Minibinder design against a MarR family transcriptional regulator

The target was a DNA-binding transcriptional regulator of the MarR family from Alphaproteobacteria.

Target sequence: MSDPQSENDHVDRLRAQWARELPDLDTAPMAVLGRAYRLANLVRPSIEATFAGFGLDRGEFDVLSSLRRAGAPFRLTPTELYRALMIASGSLTHRLGRLEKAGLIRRIPSDSDGRSLAVELTEPGRVLVETAFRADMASEMRFLAHLSEDELETLALLLRKLNRRIENADG

The starting design was a 77-residue minibinder with this sequence: GIVEYYLEVEKRLFREFMRSYRRAKRDYLRAVKEGGEDDPAAKEGLRRVDEAFREHIRKMKQADREFVRDWKDAQNN

Predicted structure:
């Protein structure tokens, strides 16, 4: 059994510094929100490296995965893609151009938009996004090996509770 | 066809990863419970988790290269 000091991480060290400098301030929010932010930054490079190993940046993967999640025929209008990705149109345009040049998507006439071409996964695009996603899941599982299945379930539920409340307050 | 074949290859490779990962994780967590995080058995369990991940990535990249090659060959026939 380890003592509390042996379990300290970077956030615990920062909170100790604040307890000395501002002893009247409760920094308990750092233990949750500061640690969540730290964790995201710690894992991001590995996730990006995994996608890069398949020739994709994160934004390109996000486009392909949105199309894949839409179900057969794996097709979305640009408006639907903007909504799914919440990104600026210029940024999307560059990504679509690169993905089309790579043969991973195609542009097809849109019956419902009238003003623009729909975007659809090609067969190579479908294979690649599923390959990259299975690789990414393995990478993320590696980081989570330290937690039991019960701990993972509890953490997932608590994170969902926070996200749901914050999303609803903003909406 | 070629697409369906490689989608099945990718599923099989991921199942192989999951079996290795689950075994290594189980051994890791047991070793931590019995001897703590610094126990040699715990460190070996984490090493095996990392090895399972690296092998999976290697195999997925190889499958991707083979798919691209086979797909290009099919388009030229």
């Amino acid at each position: 059994m380890s003592d509390p000091q042996s379990e300290n991480d970077h956030v615990d060290r920062l909170r100790a510094q604040w307890a000395r400098e501002l002893p009247d301030l409760d920094t308990a929010p750092m233990a949750v929100l500061g640690r969540a932010y730290r964790l995201a930054n710690l894992v991001r490079p590995s996730i990006e490296a995994t996608f890069a190993g398949f020739g994709l940046d994160r934004g390109e993967f996000d486009v392909l995965s949105s199309l894949r999640r839409a179900g057969a025929p794996f097709r979305l209008t640009p408006t639907e893609l903007y909504r799914a990705l919440m990104i600026a149109s210029g940024s999307l345009t560059h990504r679509l151009g690169r993905l089309e040049k790579a043969g991973l998507i195609r542009r097809i006439p849109s019956d419902s938009d009238g003003r623009s071409l729909a975007v659809e996964l090609t067969e190579p695009g479908r294979v690649l996004v599923e390959t990259a996603f299975r690789a990414d899941m393995a990478s993320e599982m590696r980081f989570l090996a330290h937690l039991s299945e019960d701990e993972l379930e509890t953490l997932a539920l608590l994170l969902r509770k926070l996200n749901r409340r914050i999303e609803n307050a903003d909406g | 066809g070629i697409v369906e074949y490689y989608l099945e290859v990718e599923k099989r490779l991921f199942r192989e990863f999951m079996r290795s990962y689950r075994r290594a994780k189980r051994d890791y967590l047991r070793a931590v419970k019995e001897g703590g995080e610094d126990d040699p058995a715990a460190k070996e369990g984490l090493r095996r988790v990392d090895e399972a991940f690296r092998e999976h990535i290697r195999k997925m990249k190889q499958a991707d290269r083979e798919f691209v090659r086979d797909w290009k060959d099919a388009q030229n026939n």

The site was mostly helical. It ran along the target from E123 to L152, including a short loop at L147 and S148, and took in T50, G53 and F54 from earlier in the chain. The binder lay against it with two helices, helix 1 contributing positions 3 to 29 and helix 2 positions 46 to 71. All structures and binding outcomes described here were computed, not measured. Each mutant was made from the working design, meaning the best binder up to that point, and compared with it.

The first mutant combined V3→E and V49→F. On helix 1, V3 had rested against target E123 and V127, and on helix 2, V49 had rested against target R142 and A145. The pair was predicted to weaken binding greatly and was dropped. No reliable pose emerged, so the new contacts were unknown. A negative charge near target E123 or a bulky ring in a valine's space could each have been responsible.

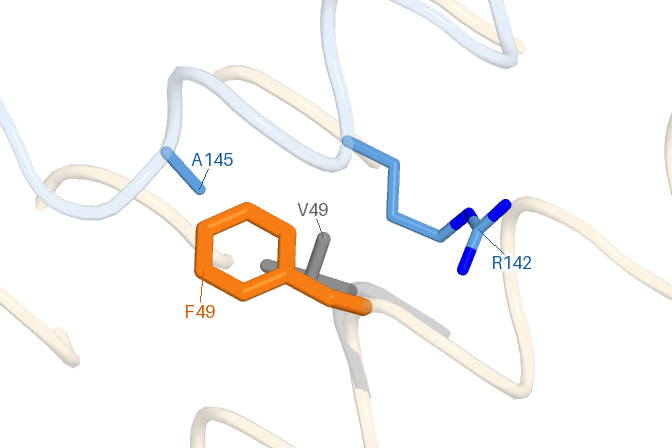
V49→F with target R142 and A145, the mutant overlaid on the earlier pose, with the old side chain gray, the new one orange and target residues blue. These views use one predicted model apiece and draw its polar contacts as dashes; the text follows the consensus of the predictions, so the two can differ.

F17→E and F67→L replaced a phenylalanine on each helix. F17 had touched target A138, while F67 had covered target P124 and V127. Computed binding went down sharply, and the starting design stayed. Again the binder could not be placed with confidence. Burying a charge against alanine was a plausible cost, as was shrinking a nonpolar contact.

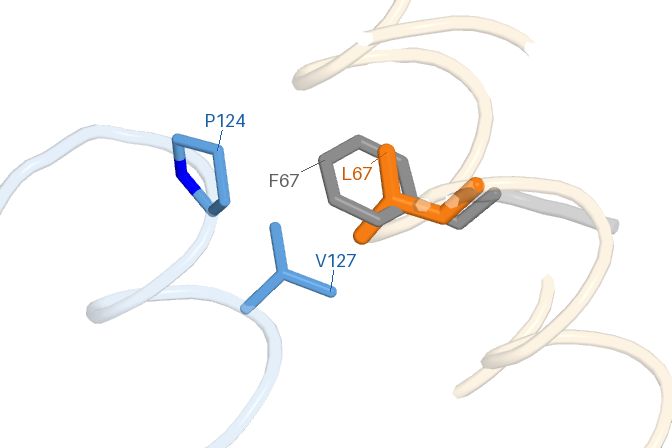
F67→L with target P124 and V127.

Next came E10→S with K11→R, on helix 1. E10 had leaned on target T131 and hydrogen-bonded to it, close to the like charge of target E130, and K11 had lain along target R134. The mutations were predicted to be tolerated, with no real gain, and were not kept. S10 hydrogen-bonded to R134, while R11 lay against the same arginine. One charge repulsion may simply have been traded for another.

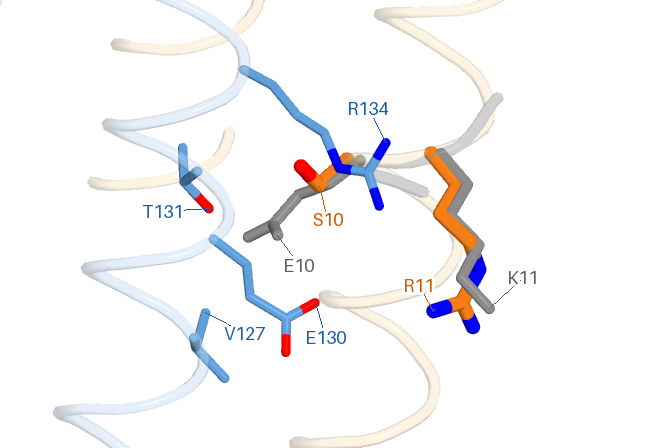
E10→S and K11→R with target V127, E130, T131 and R134.

F14→Y and Y21→K altered the middle of helix 1. F14 had spanned target R134, M137 and M141. Y21 had covered target M141 and A145 and hydrogen-bonded to the M141 backbone. The calculation strongly disfavored this mutant, and it was discarded. Y14 no longer reached M141, and K21 lost both A145 and the hydrogen bond. More polar side chains probably suited this largely nonpolar patch poorly.

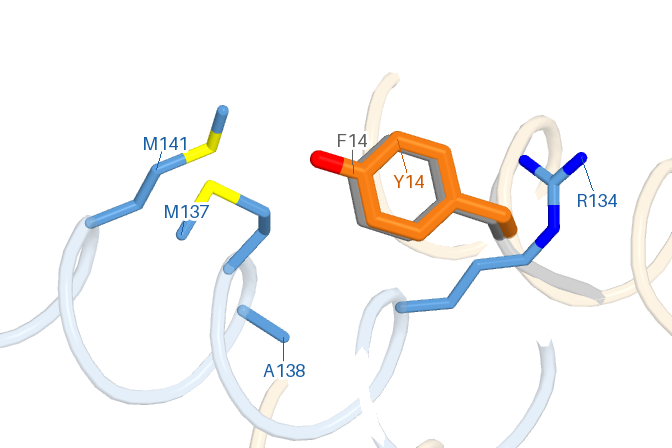
F14→Y with target R134, M137, A138 and M141.

Another mutant paired E10→V with Y28→R. E10 had sat on target T131 near E130, and Y28, further along helix 1, had contacted and hydrogen-bonded to target H146. The modelled interface improved, and this became the working design. V10 nestled against target T131 and R134 without bringing a charge near E130, and R28 hydrogen-bonded to the backbone of target A145. Binder Y21 also bonded to that backbone, F17 reached target M141, and F14 shifted from M141 to A138. Better nonpolar fit and new backbone bonds may both have helped, but neither mutation was tested alone.

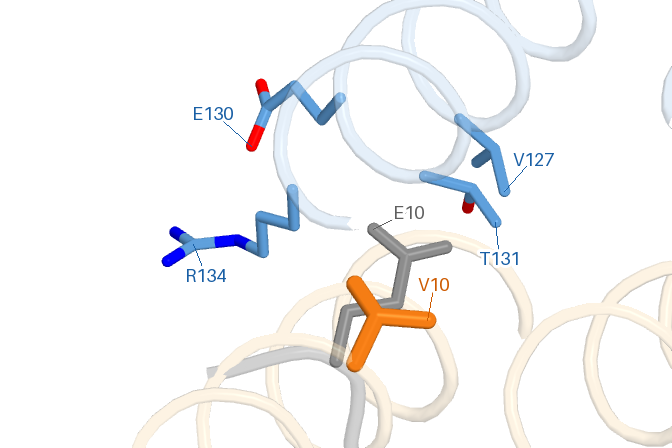
E10→V with target V127, E130, T131 and R134.

K11→A and M60→A shortened two side chains that met target R134. K11 had lain along it, and M60, on helix 2, had also touched target F54 and T131. The change was predicted to be advantageous, and both alanines joined V10 and R28 in the working design. A11 only grazed R134 and A60 kept just F54, while binder H56 lost a hydrogen bond to the R134 backbone. The contacts alone did not explain the gain. Removing a positive charge beside R134, relieving crowding or alanine's preference for helices might have contributed.

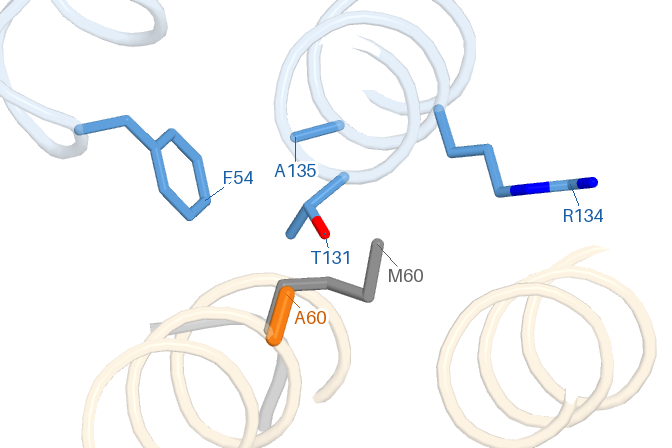
M60→A with target F54, T131, R134 and A135.

R28→Y restored the original tyrosine, alongside D50→R on helix 2. In the working design, R28 had hydrogen-bonded to target H146 and the A145 backbone, and D50 had brushed target R142. Computed binding fell steeply, so neither mutation was retained. Neither new residue held a stable contact, and binder K25 lost its salt bridge to target E149. Since tyrosine had made contacts here in the starting design, repulsion between R50 and target R142 was a reasonable additional suspect.

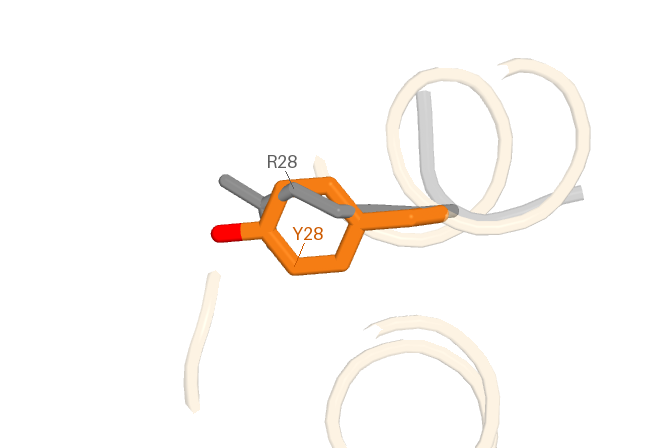
R28→Y, with the earlier binder overlaid on the new pose and no target residue near enough to draw.

In the mutant with E4→L and K61→I, E4 had made no lasting contact, whereas K61 on helix 2 had lain over target G53 and F54. The modelled interface deteriorated, and the working design stood. L4 remained out of contact, and I61 touched the same residues as the lysine. Helix 1 loosened, with V10 leaving target R134 and F17 leaving M141. The extra hydrophobicity bought no new contact, though the reason for those distant losses was unclear.

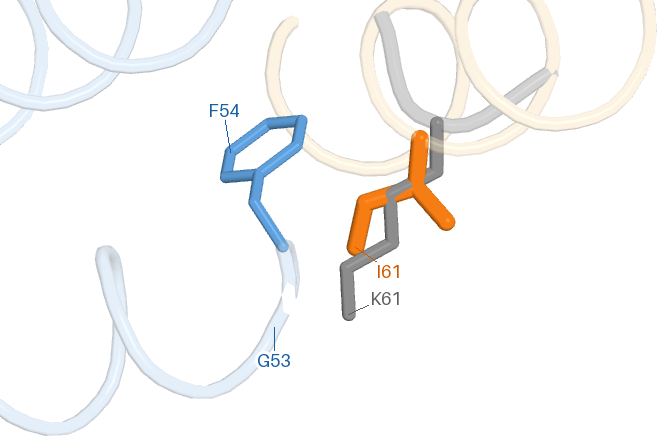
K61→I with target G53 and F54.

L29→R and W71→A lay at opposite ends of the interface. L29 had rested on the target loop at L147 and S148, and W71 on target E123 and P124. Together they were predicted to be severely damaging and were rejected. R29 scarcely reached S148, A71 lost touch with the target, and binder Y21 and K25 each gave up a backbone hydrogen bond. The two nonpolar residues had probably helped hold the ends of the binder down.

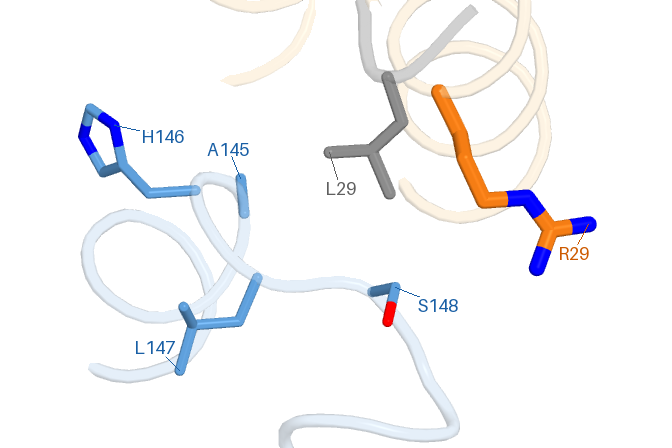
L29→R with target A145, H146, L147 and S148.

V10→S and A60→I revisited two positions already changed. V10 had touched target T131 and R134, and A60 target F54. This mutant was predicted to weaken binding and was not adopted. S10 hydrogen-bonded to T131 but had no contact with R134, and I60 met T131 instead of F54. Serine may have been a poor substitute for valine's nonpolar surface, or branched isoleucine may have fitted awkwardly where alanine had sat.

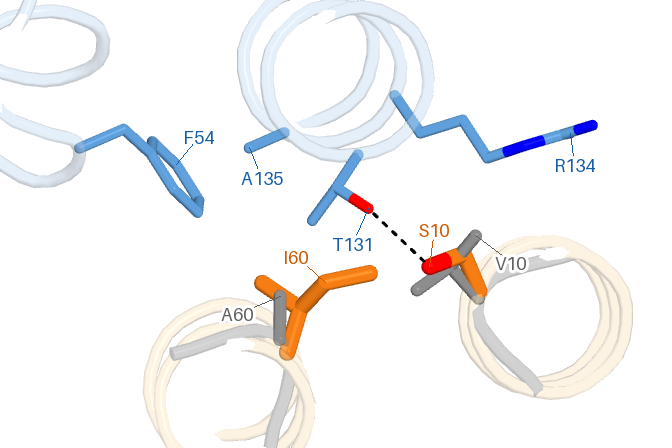
A60→I and V10→S with target F54, T131, R134 and A135.

Y21→W and K25→L changed adjacent turns of helix 1. Y21 had covered target M141 and A145, hydrogen-bonding to both backbones. K25 had touched A145, bonded to the backbones of target L144 and L147, and formed a salt bridge with E149. The calculation disfavored the pair, leaving the working design unchanged. W21 kept its M141 interactions but lost A145, and L25 only rested on A145. A new salt bridge between binder D50 and target R142 apparently did not compensate. Leucine's inability to replace the lysine's polar bonds was a likely cost.

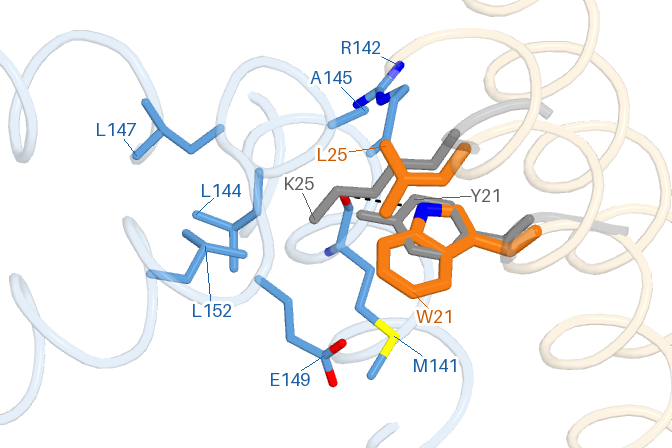
Y21→W and K25→L with target M141, R142, L144, A145, L147, E149 and L152.

E4→D came with Y21→F. E4 had had no steady partner, while Y21 had used both its ring and its hydroxyl on target M141 and A145. Computed binding stayed about level, and the mutations were not carried forward. D4 also stayed clear of the target. F21 lost the hydrogen bonds but still covered both residues, which suggested that the ring's fit mattered more than the hydroxyl.

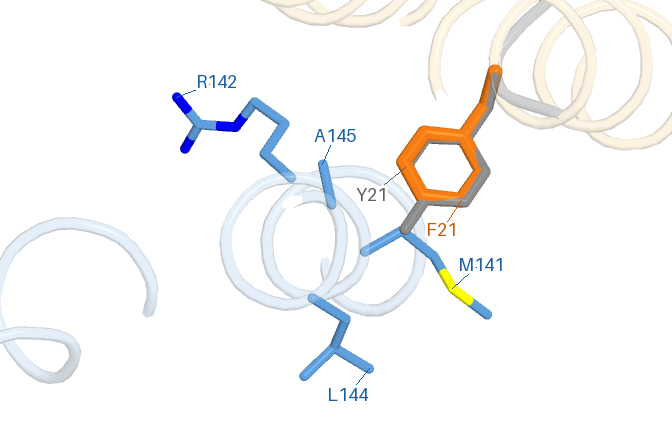
Y21→F with target M141, R142, L144 and A145.

R28→E and L46→A both involved target H146. R28 had hydrogen-bonded to it and to the A145 backbone, and L46 had leaned on it from helix 2. The modelled interface deteriorated badly, and the mutant was set aside. The binder adopted a different pose in which neither new residue kept a contact. Glutamate cannot ordinarily donate a hydrogen bond to a backbone carbonyl, and alanine has little reach, so this end may have lost its grip from both helices.

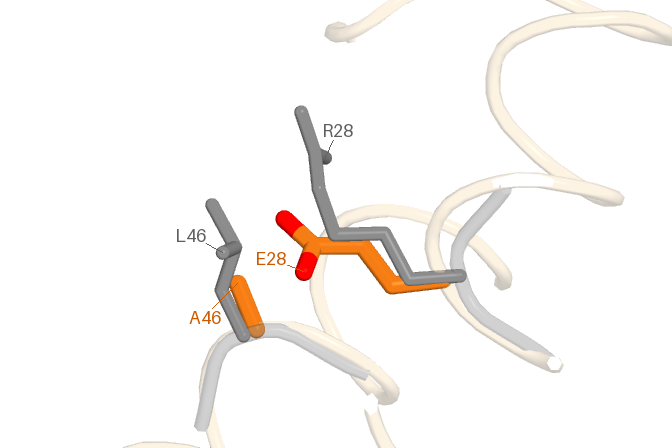
R28→E and L46→A, with the earlier binder overlaid on the new pose and no target residue near enough to draw.

F14→N and Y21→M replaced two rings on helix 1. F14 had lain across target R134, M137 and A138, and Y21 across target M141 and A145. A large loss of binding was predicted, and both rings stayed in the working design. N14 hardly touched R134, M21 reached only M141, and binder K25 and R28 each lost a backbone hydrogen bond. A small polar residue and a flexible chain probably could not cover this surface as the rings had.

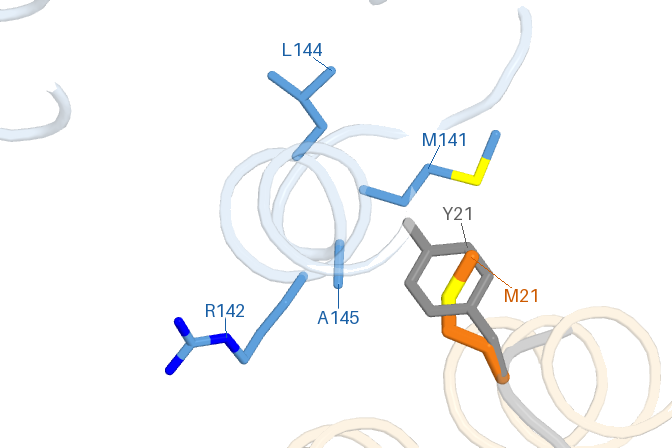
Y21→M with target M141, R142, L144 and A145.

F17→Y and F53→V changed binder residues flanking target A138. F17 had touched it and M141, while F53 had reached it, S139 and R142 from helix 2. The calculation came out heavily against the pair, which was dropped. Y17 gained a hydrogen bond to the A138 backbone but lost M141, V53 fell short of A138, and binder Y21 came away from target A145. The added bond seemed a poor exchange for close nonpolar packing.

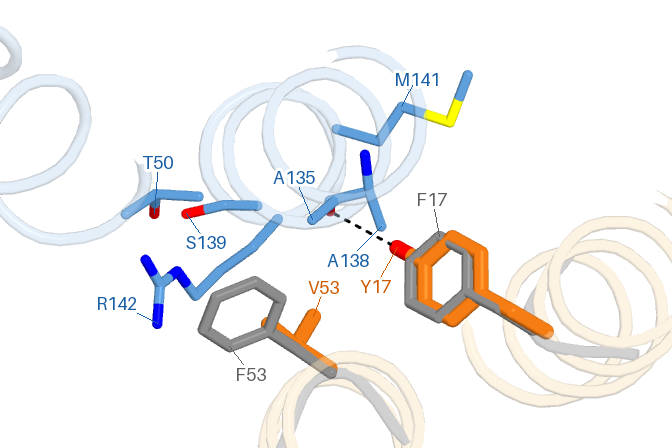
F53→V and F17→Y with target T50, A135, A138, S139, M141 and R142.

L7→Y was tested with D50→Q. L7 on helix 1 had fitted against target R126, V127 and E130, and D50 had just skimmed target R142. Computed binding went down markedly, and the working design was kept. Q50 hydrogen-bonded to R142, but Y7 touched only E130. Binder F17 also left target M141, and Y21 left A145. The larger ring may have displaced helix 1, although an effect of losing the charge at position 50 could not be excluded.

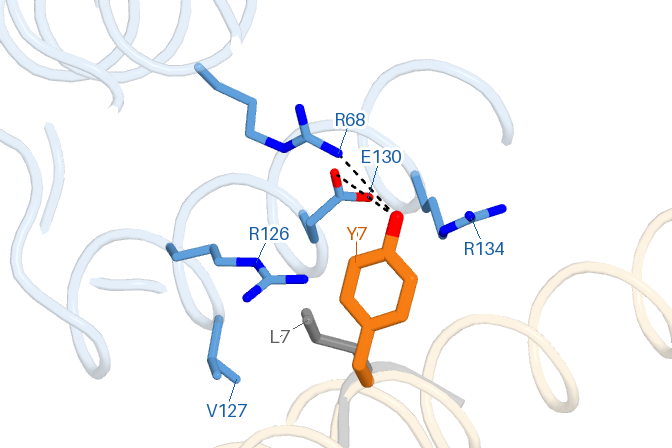
L7→Y with target R68, R126, V127, E130 and R134.

F53→R and A60→S both lay on helix 2, where binder F53 had covered target A138, S139 and R142, and A60 had touched target F54. They were predicted to be highly damaging and were not kept. The calculation found no dependable pose from which to read contacts. An arginine placed on a partly nonpolar patch beside target R142 was the likelier cause, but the serine's share was unknown.

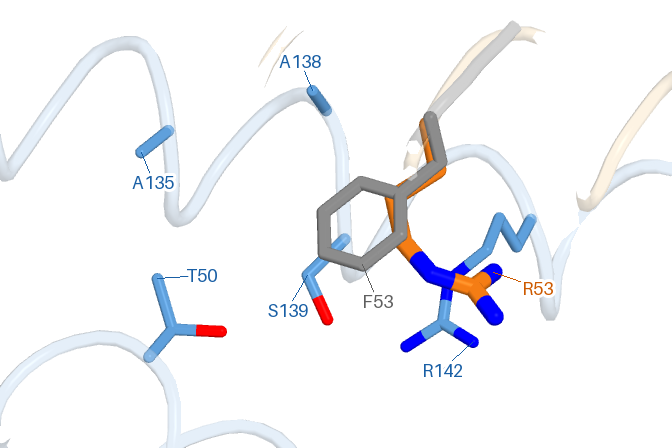
F53→R with target T50, A135, A138, S139 and R142, the mutant overlaid on the earlier pose.

The best design overall carried E10→V, K11→A, Y28→R and M60→A. It was predicted to bind more strongly than the starting design, and its interface was modelled with confidence.

Final sequence: GIVEYYLEVVARLFREFMRSYRRAKRDRLRAVKEGGEDDPAAKEGLRRVDEAFREHIRKAKQADREFVRDWKDAQNN

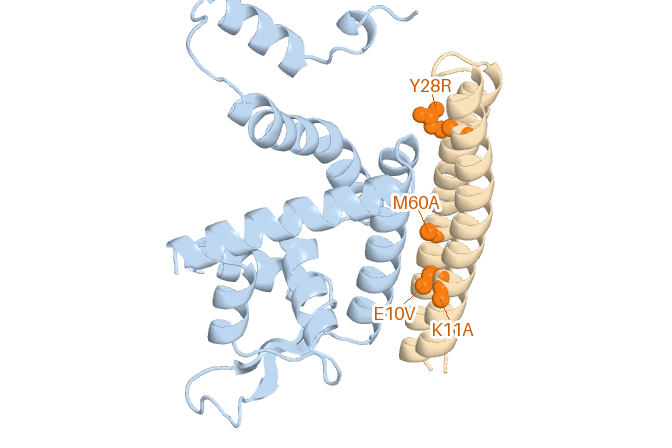
The whole final complex, with the target pale blue, the binder pale orange and the side chains that differ from the start as orange spheres.

Because mutations came in pairs, the preferences at single positions remained inferences. The predictions favored an aromatic center, with phenylalanine at binder positions 14, 17 and 53 around target A138, and tyrosine or phenylalanine at 21 over target M141 and A145. They favored nonpolar support from binder V3, L7, F67 and W71 at one end and L29, L46 and V49 at the other. Near target T131, R134 and F54, they favored small, uncharged residues, namely valine at binder position 10 and alanine at 11 and 60. Toward the target's loop, they favored long, positive hydrogen-bond donors, with binder K25 and R28 reaching the backbone, H146 and E149.

The predictions argued against making the central rings smaller or more polar, adding bulk at binder positions 7, 49 or 60, trimming the nonpolar residues at the ends, and placing positive charge beside target R142. A new hydrogen bond that came with lost packing did not improve computed binding.